The target is a DUF721 domain-containing protein from Candidatus Kerfeldbacteria, or possibly one domain of it.

Target sequence: MTIQKIGNLLEGAIKRAGIQQKLTAAQIIQDFKNIAVETWGRQVLERVKPRYLRGGVLTIQVKDSVYAAELKLKEKKIVKIINSKYNKAAIKSLRFQIR

The binder is an antibody Fv, starting from: VH: QVQLPESGPRLVKPSETLSLTCSVSGESINTARFFWTWIRQHPGKGLEWIGNIDYTGVTDYSPSLKTRLTISIDTSKNQFYLRLNSATAADTAVYYCARVPFFHLPPGGDPNNKEVWGQGTTVTVSS VL: DIVMTQSPLSLPVTPGEPASISCRSSQSLLDSNSLAELDWYLQKPGQSPQLLIYLVSNRASGVPDRFSGSGSGTYFTLKISRVEAEDVGVYYCMQDLDDVPTFGQGTKVEIK

Predicted complex (target, then binder):
């Protein structure tokens, strides 16, 4: 059995057992932070702060309406990218709070 | 400077698979900054979005093409691909690949945060 | 799919005069957060399309301020306050409300 085939079997078992679900909220918040830093640079985290995941909705605090508008335009793409890492609908949507 | 040349067969027979390659040069395709897009321009009818893919392999497809369409990416070759099965004359078009920024408003005014399109390649589906 | 209908399809212009292009969508481009993804592209002769206006009214980097966009709901307008010879080409509106972009059929702007 090749290393790649062992890796595929192990990944499948982890997803099937669902053992990641309780730790998933913290990882989803980190995944969003990583996406934001990669696309906008580290200073974006002063203006865009993911806060919590509740009922499939990731709540994100934003300081400026321009950041909210840009993020909302890409909401479905961001949700798809995050969910692809979990092989399920780990989040349903993003919610923005301007503060 | 970033360039996105399209390549592949320019003549495709009906029912065969239309396959195109976009070769990205001047930057790495392995980045969250952009998504990688296929668009076509029909003779006399204008532009039609086909689909896109990000560096992790997440795709969005046009609903009208989805059942025949595969877009894939190979970050090691710095390329992404279009496959459209069961070609018909309606698939005759100029095909463009494009690099589209994830966000239009660049932080810090980065001049490289813009759309870049290839020059286009004409594909004819002829019976 | 959301159908985008442009008017006029052909627009002959005199340099120095204003020009206006309209775009109508088959359904409202407002989502639950009242955002509209309506963009304008220009394809100059012999070139690939280039982004001109995004989010209804924001000019892309390097776009002159004689270009302006406006509108809401189902009706949107691109205006050129004083047409220049370099503004000739085909203008397209595009919507991207649900990550399935669709384009208008294009408006060819040319010097009379």
């Amino acid at each position: 059995m090749t290393i790649q085939k062992i890796g595929n079997l192990l990944e499948g078992a982890i997803k099937r057992a669902g053992i990641q679900q309780k730790l998933t909220a913290a990882q989803i918040i980190q995944d969003f932070k990583n996406i934001a830093v990669e696309t906008w640079g580290r200073q974006v985290l002063e203006r865009v702060k993911p806060r919590y995941l509740r009922g499939g909705v990731l709540t994100i605090q934003v300081k400026d309406s321009v950041y909210a508008a840009e993020l909302k335009l890409k909401e479905k793409k961001i949700v798809k990218i995050i969910n692809s890492k979990y092989n399920k609908a780990a989040i349903k949507s993003l919610r923005f709070q301007i503060r | 400077q970033v360039q996105l040349p399209e390549s592949g067969p320019r003549l495709v027979k009906p029912s065969e698979t239309l396959s195109l390659t976009c070769s990205v040069s001047g930057e790495s395709i392995n980045t969250a900054r952009f998504f990688w897009t296929w668009i076509r321009q029909h003779p006399g009818k204008g532009l039609e979005w086909i689909g896109n893919i990000d560096y992790t392999g997440v795709t969005d497809y046009s609903p009208s093409l989805k059942t025949r369409l595969t877009i894939s990416i190979d970050t090691s070759k710095n390329q992404f691909y279009l496959r459209l099965n069961s070609a018909t004359a309606a698939d005759t078009a100029v095909y463009y690949c494009a690099r589209v920024p994830f966000f239009h408003l660049p932080p810090g005014g980065d001049p490289n945060n813009k759309e870049v399109w290839g020059q286009g390649t004409t594909v004819t589906v002829s019976s | 799919d959301i159908v985008m209908t442009q008017s006029p399809l052909s627009l002959p212009v005199t340099p120095g005069e204003p020009a206006s292009i309209s775009c109508r969508s088959s359904q409202s481009l407002l989502d639950s957060n009242s955002l509209a993804e309506l963009d304008w592209y220009l394809q100059k002769p012999g070139q690939s399309p280039q982004l001109l206006i995004y989010l209804v009214s924001n000019r892309a980097s390097g776009v002159p301020d004689r270009f302006s966009g406006s509108g809401s709901g189902t009706y949107f307008t691109l205006k050129i306050s004083r047409v220049e010879a370099e503004d000739v080409g085909v203008y397209y509106c595009m919507q991207d409300l649900d990550d399935v972009p669709t384009f208008g059929q294009g408006t060819k702007v040319e010097i009379k």

The site is largely helical. It combines the target's hydrophobic W40, V66, L71, L73, I78 and I81 with polar T39, acidic E38 and E70, and lysines including K74, K77 and K80.

Binder positions carry H: for the heavy chain or L: for the light, and target residues have no prefix. Numbering is sequential along each chain. All structures and effects on binding here are computed by a model rather than measured. Each mutant is made from, and compared with, the working design, the best so far.

Q: What consequence do A to S at position H:32, S to E at L:34 and P to K at L:101 have for binding? H:A32 rests against E38, while the other two have no stable target contact.

A: Predicted binding becomes weaker, so the starting design remains the working design. The mutant cannot be placed reliably, leaving no contacts to explain the loss.

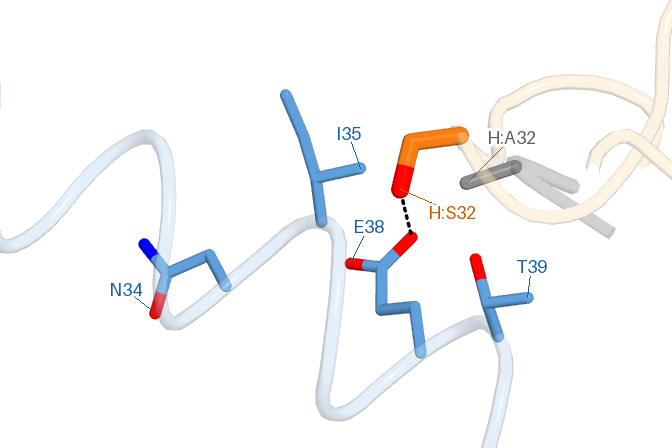
A to S at H:32, with the old side chain gray, the new one orange, and target residues including E38 and T39 blue. Only one of the repeated predictions is pictured each time, with dashes for its possible hydrogen bonds; a bond that most other predictions lack is treated as absent in the text.

Q: Tighter or looser binding after F to V at position H:103 and Y to I at L:54? H:F103, in CDR-H3, nestles among T39, W40, E70, L71 and K74. The framework residue L:Y54 only grazes E70.

A: Looser, by prediction, and the mutant is dropped. Its placement is uncertain, but valine is probably too short to span the surface that the ring covers.

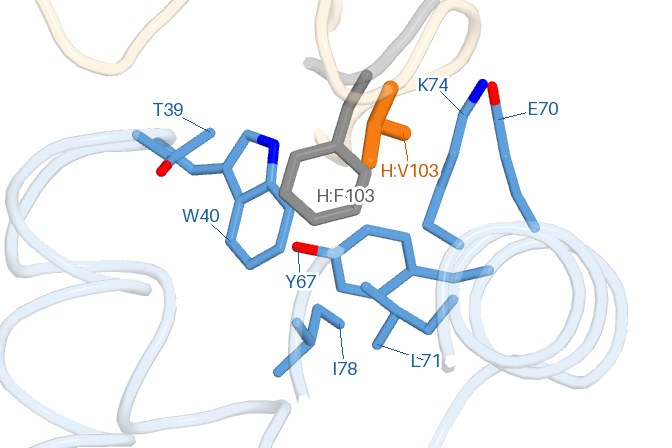
F to V at H:103, beside target T39, W40, L71 and K74.

Q: Could you say whether F to P at position H:102 with D to E at L:99 is favourable for binding? H:F102 contacts T39, K74, K77, I78 and I81, and its backbone hydrogen-bonds to K74. L:D99, in CDR-L3, touches K77.

A: No, it is predicted to be unfavourable, and neither substitution is kept. No dependable complex emerges. Proline removes the aromatic ring and restricts the backbone, which may distort CDR-H3.

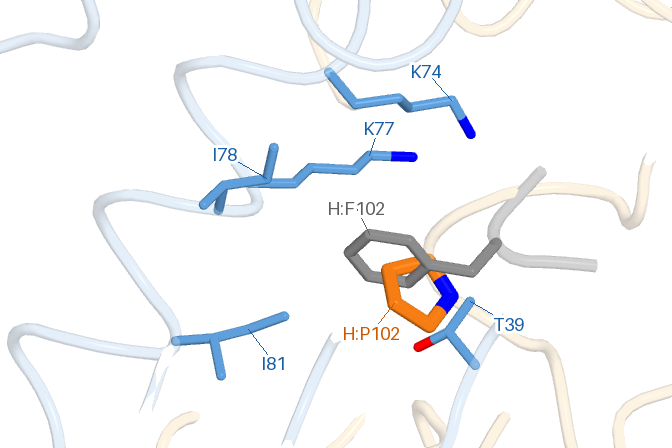
F to P at H:102, near target K74, I78 and I81.

Q: Could F to T at position H:103, D to Y at L:31 and E to Y at L:37 alter the interaction? H:F103 lies against W40 and L71. In CDR-L1, L:D31 brushes K72 and L:E37 meets L73.

A: Yes, they are expected to weaken it and are set aside. The new contacts are unresolved, though a small, polar threonine seems ill suited to W40 and L71.

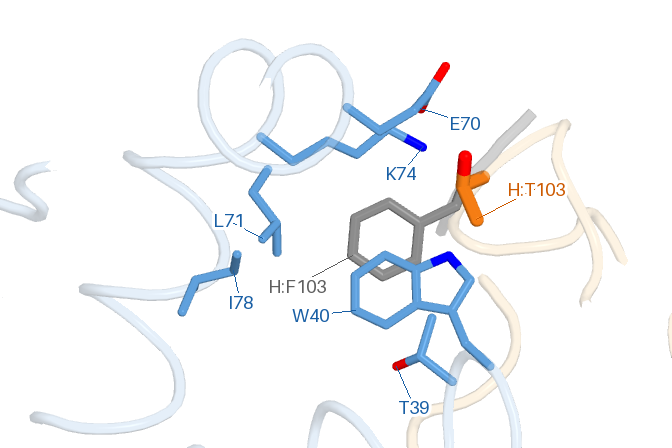
F to T at H:103, with target W40, E70 and L71.

Q: Do F to W at position H:102, F to L at H:103 and L to N at H:105 push affinity up or down? The phenylalanines cover the patch from W40 to I81. H:L105 touches V66 and E70, with backbone hydrogen bonds to W40 and E70.

A: Down, in the model, so the working design stands. The binding geometry is unclear, and reshaping three neighbouring hydrophobic residues may spoil the loop's fit.

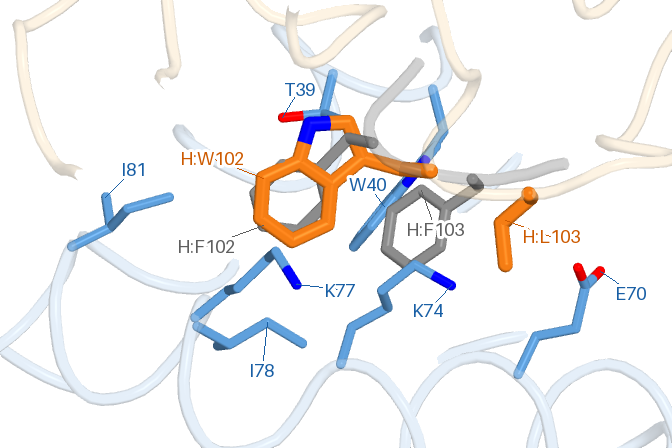
F to W at H:102 and F to L at H:103, near target W40, K74 and I81.

Q: What follows for binding from R to Y at position H:33, L to I at H:105 and L to Y at L:55? H:R33, in CDR-H1, contacts E38 and T39 and hydrogen-bonds to the T39 backbone. H:L105 meets V66 and E70, and L:L55, in CDR-L2, meets L73.

A: Computed binding becomes weaker, and nothing is carried forward. Losing the arginine's hydrogen bond could contribute, but the modelled complex is too uncertain to tell.

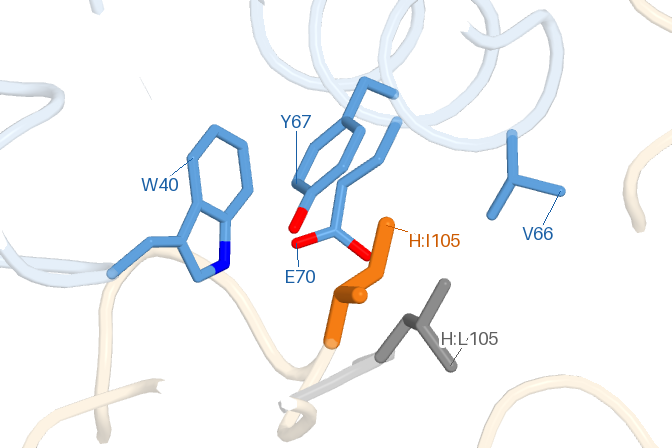
L to I at H:105, beside target W40, V66 and E70.

Q: Tighter or looser after F to K at position H:35, T to V at H:59 and F to I at H:103? H:F35 lies along K74 and K77, the H:T59 backbone hydrogen-bonds to K80, and H:F103 covers W40 and L71.

A: Looser is the prediction, and the mutant is discarded. It finds no convincing placement. Plausibly the added lysine repels the target's lysines, while isoleucine covers less than the ring.

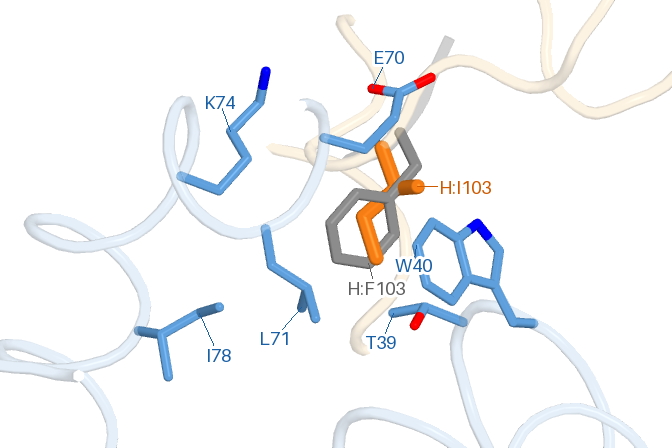
F to I at H:103, overlaid on the working design's pose near target W40, L71 and K74.

Q: Would you say that D to Y at position H:54 with P to S at H:107 is favourable? H:D54, in CDR-H2, scarcely reaches I81, and H:P107 rests on W40.

A: Yes, predicted binding improves greatly, and this mutant becomes the working design. H:Y54 packs against I81, while H:S107 has no lasting target contact. Elsewhere, L:L35 gains contact with L73 and L:E37 forms a salt bridge with K74, but H:F102 leaves T39 and L:D98 loses its salt bridge with K76. A ring probably suits hydrophobic I81 better than a carboxylate does, and serine may let CDR-H3 resettle. The two contributions cannot be separated.

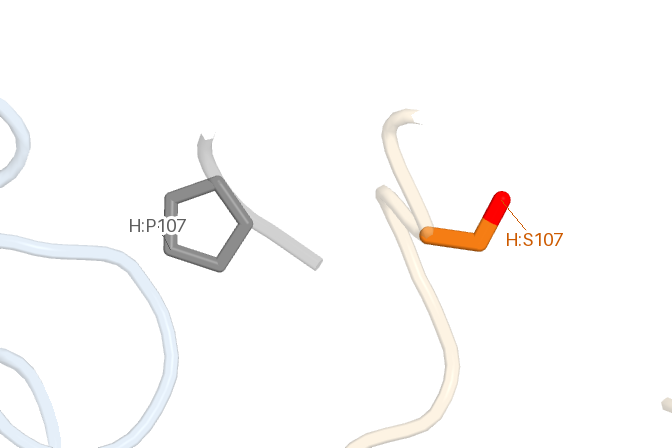
P to S at H:107, with the previous binder overlaid on the new pose and no target residue near enough to draw.

Q: Could R to Y at position H:33, F to E at H:102 and D to Y at L:31 shift the interaction? H:R33 now touches E38, H:F102 sits against K74, I78 and I81, and L:D31 has no regular target partner.

A: Yes, they are predicted to weaken it greatly and are dropped. The pose is unreliable, but burying glutamate against isoleucines is likely costly, even with a lysine nearby.

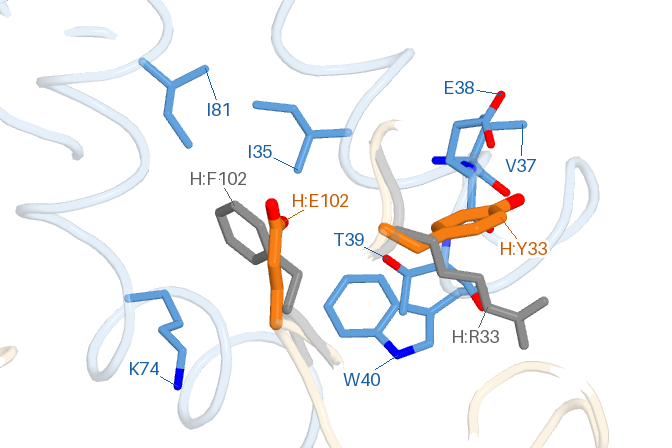
F to E at H:102 and R to Y at H:33, overlaid on the working design's pose near target E38, K74 and I81.

Q: In your opinion, do F to L at position H:103 and N to D at L:33 move affinity up or down? H:F103 contacts T39, W40, E70, L71, K74 and I78, and L:N33 touches K72.

A: Down, as modelled, so neither is kept. H:L103 retains the other partners but misses L71 and I78, and L:D33 lets go of K72. This suggests that reaching those hydrophobic residues takes a larger side chain, although the light-chain substitution may share the blame.

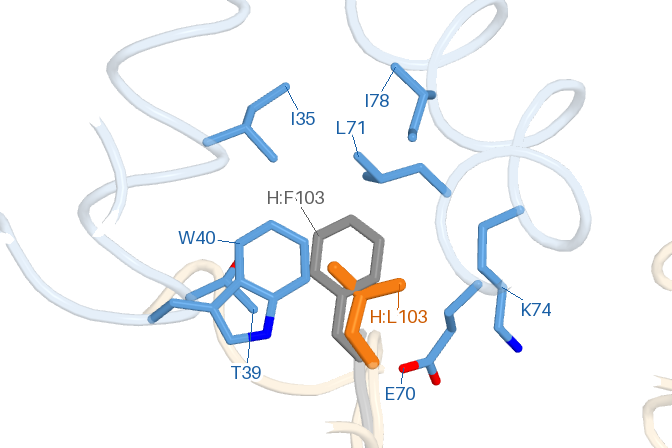
F to L at H:103, with target W40, L71 and I78.

Q: What consequence do F to D at position H:102 and P to K at H:106 have? H:F102 lies against K74, I78 and I81, while H:P106 only skims W40.

A: Predicted binding becomes much weaker, and the working design stays. No trustworthy contacts can be read. Aspartate, like glutamate, presumably puts charge where a hydrophobic surface fits better.

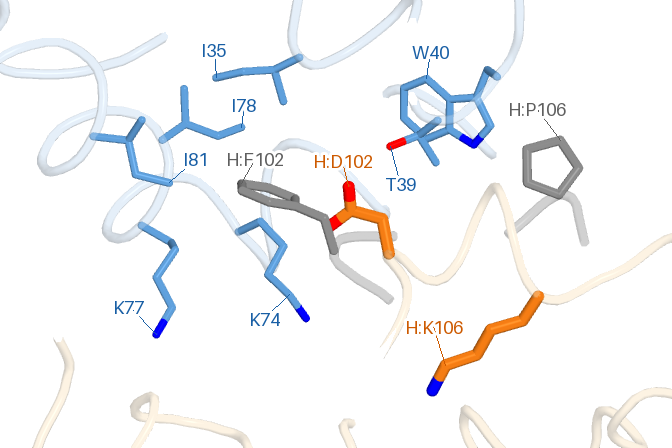
F to D at H:102 and P to K at H:106, overlaid on the working design's pose near target W40, I78 and I81.

Q: Tighter or looser after D to F at position L:31, S to R at L:32 and L to F at L:55? L:D31 has no persistent target contact, L:S32 grazes K72, and L:L55 now just brushes L73.

A: Neither, really, by prediction, so the mutant is not adopted. L:F55 settles against E70 and L73, while L:F31 and L:R32 find no stable target partner. The extra packing apparently adds little or is offset.

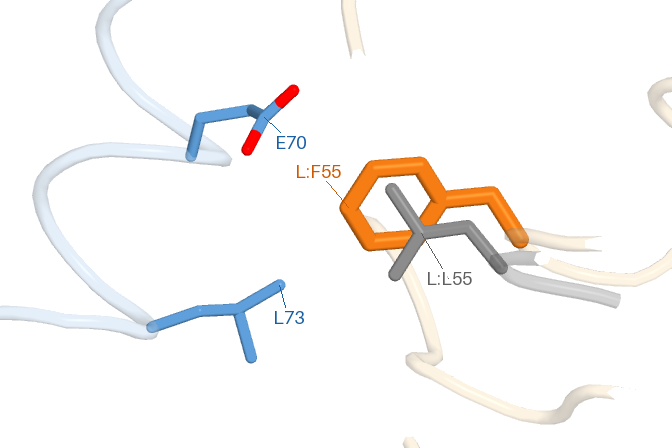
L to F at L:55, beside target E70 and L73.

Q: Could you say whether T to N at position H:31, F to Y at H:102 and L to Y at H:105 are favourable? H:T31 hydrogen-bonds to E38, H:F102 meets K74, I78 and I81, and H:L105 meets V66 and E70.

A: No, they are computed to be strongly unfavourable and are left behind. The arrangement is doubtful. A hydroxyl may sit poorly among the isoleucines, a ring may crowd V66, or the bond to E38 may break.

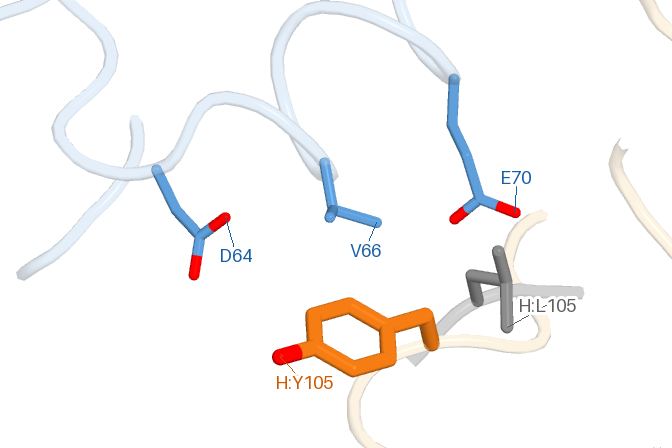
L to Y at H:105, near target D64, V66 and E70.

Q: Could Y to R at position H:54, F to L at H:102 and L to E at H:105 change the interaction? H:Y54 and H:F102 share I81, the latter also touching K74 and I78, and H:L105 lies against V66 and E70.

A: Yes, a large weakening is predicted, and none is retained. The model cannot settle on a complex. Both rings at I81 are gone, which may cost packing, and the glutamate may repel E70.

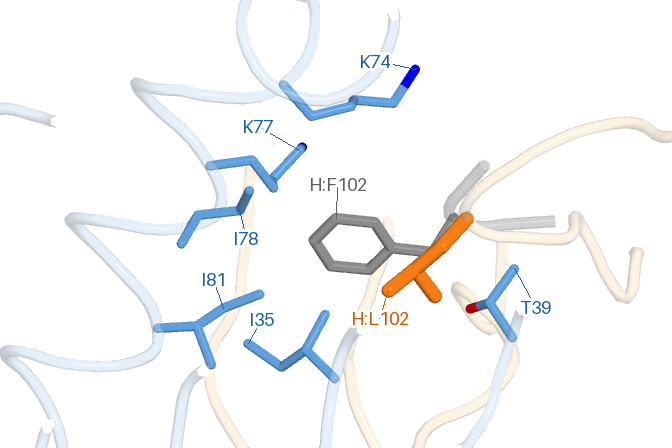
F to L at H:102, overlaid on the working design's pose near target K74, I78 and I81.

Q: Does affinity go up or down with Y to S at position H:54, H to N at H:104 and N to D at L:33? H:Y54 touches I81, the H:H104 backbone hydrogen-bonds to E70, and L:N33 contacts K72.

A: Sharply down, in the prediction, so the working design is unchanged. The new interface is undetermined. Serine is probably too small to cover I81, though the other substitutions may also matter.

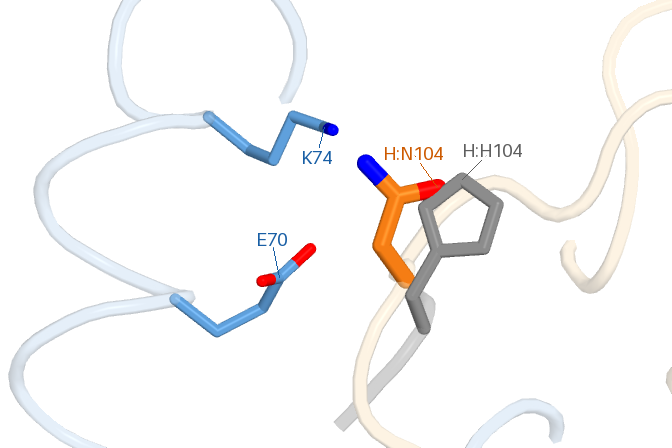
H to N at H:104, with target E70 and K74.

Q: What consequence do F to W at position H:103, L to I at H:105 and D to S at L:99 have? H:F103 contacts T39, W40, E70, L71, K74 and I78. H:L105 touches V66 and E70, with backbone hydrogen bonds to W40 and E70, and L:D99 meets K77.

A: Predicted binding becomes stronger, and all three enter the working design. H:W103 keeps the old partners except I78 and adds a hydrogen bond to T39. H:I105 retains V66 and the backbone bond to E70, but not the bond to W40, and L:S99 leaves K77. Elsewhere, H:F35 gains contact with K74, H:F102 regains T39 and H:H104 adds a hydrogen bond to E70, while L:E37 loses its salt bridge with K74. Tryptophan plausibly suits this partly polar patch by combining a broad ring with a hydrogen-bond donor, but no mutant isolates it.

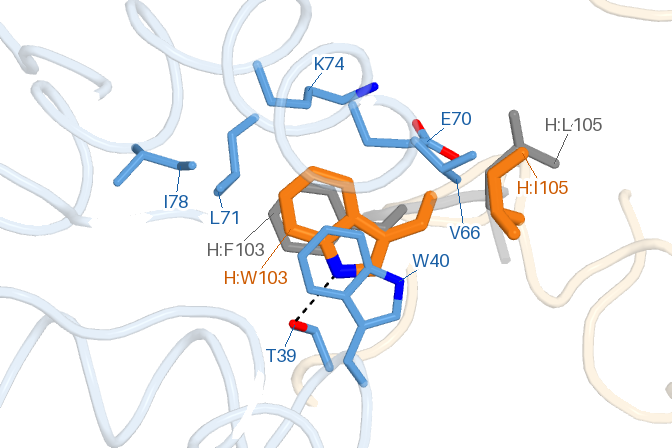
F to W at H:103 and L to I at H:105, among target T39, W40, V66 and E70.

This last mutant is the best overall, with predicted binding far better than at the start. It carries H:Y54, H:W103, H:I105, H:S107 and L:S99.

Final sequence: VH: QVQLPESGPRLVKPSETLSLTCSVSGESINTARFFWTWIRQHPGKGLEWIGNIYYTGVTDYSPSLKTRLTISIDTSKNQFYLRLNSATAADTAVYYCARVPFWHIPSGGDPNNKEVWGQGTTVTVSS VL: DIVMTQSPLSLPVTPGEPASISCRSSQSLLDSNSLAELDWYLQKPGQSPQLLIYLVSNRASGVPDRFSGSGSGTYFTLKISRVEAEDVGVYYCMQDLDSVPTFGQGTKVEIK

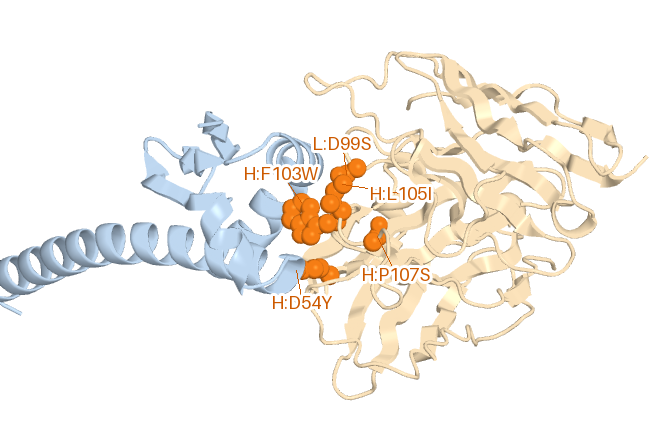
The whole final complex, with the target pale blue, the binder pale orange and side chains that differ from the start as orange spheres.

Against this target, the predictions favour an interface led by the heavy chain: phenylalanine at H:102 against I78 and I81, a large aromatic at H:103 against T39, W40 and L71, tyrosine at H:54 on I81, and leucine or isoleucine at H:105 beside V66. Polar contacts surround this core in the final model. CDR-H3 hydrogen-bonds to E70 and K74, H:D60 forms salt bridges with K77 and K80, and L:D98 pairs with K76.

The predictions disfavour mutants that replace H:F102, even with another aromatic, that shrink H:103, that remove the ring from H:54, or that put asparagine, glutamate or tyrosine at H:105. Added light-chain bulk near L73 brings no clear predicted gain. Because every mutant combines substitutions, these preferences are inferences from the overall pattern.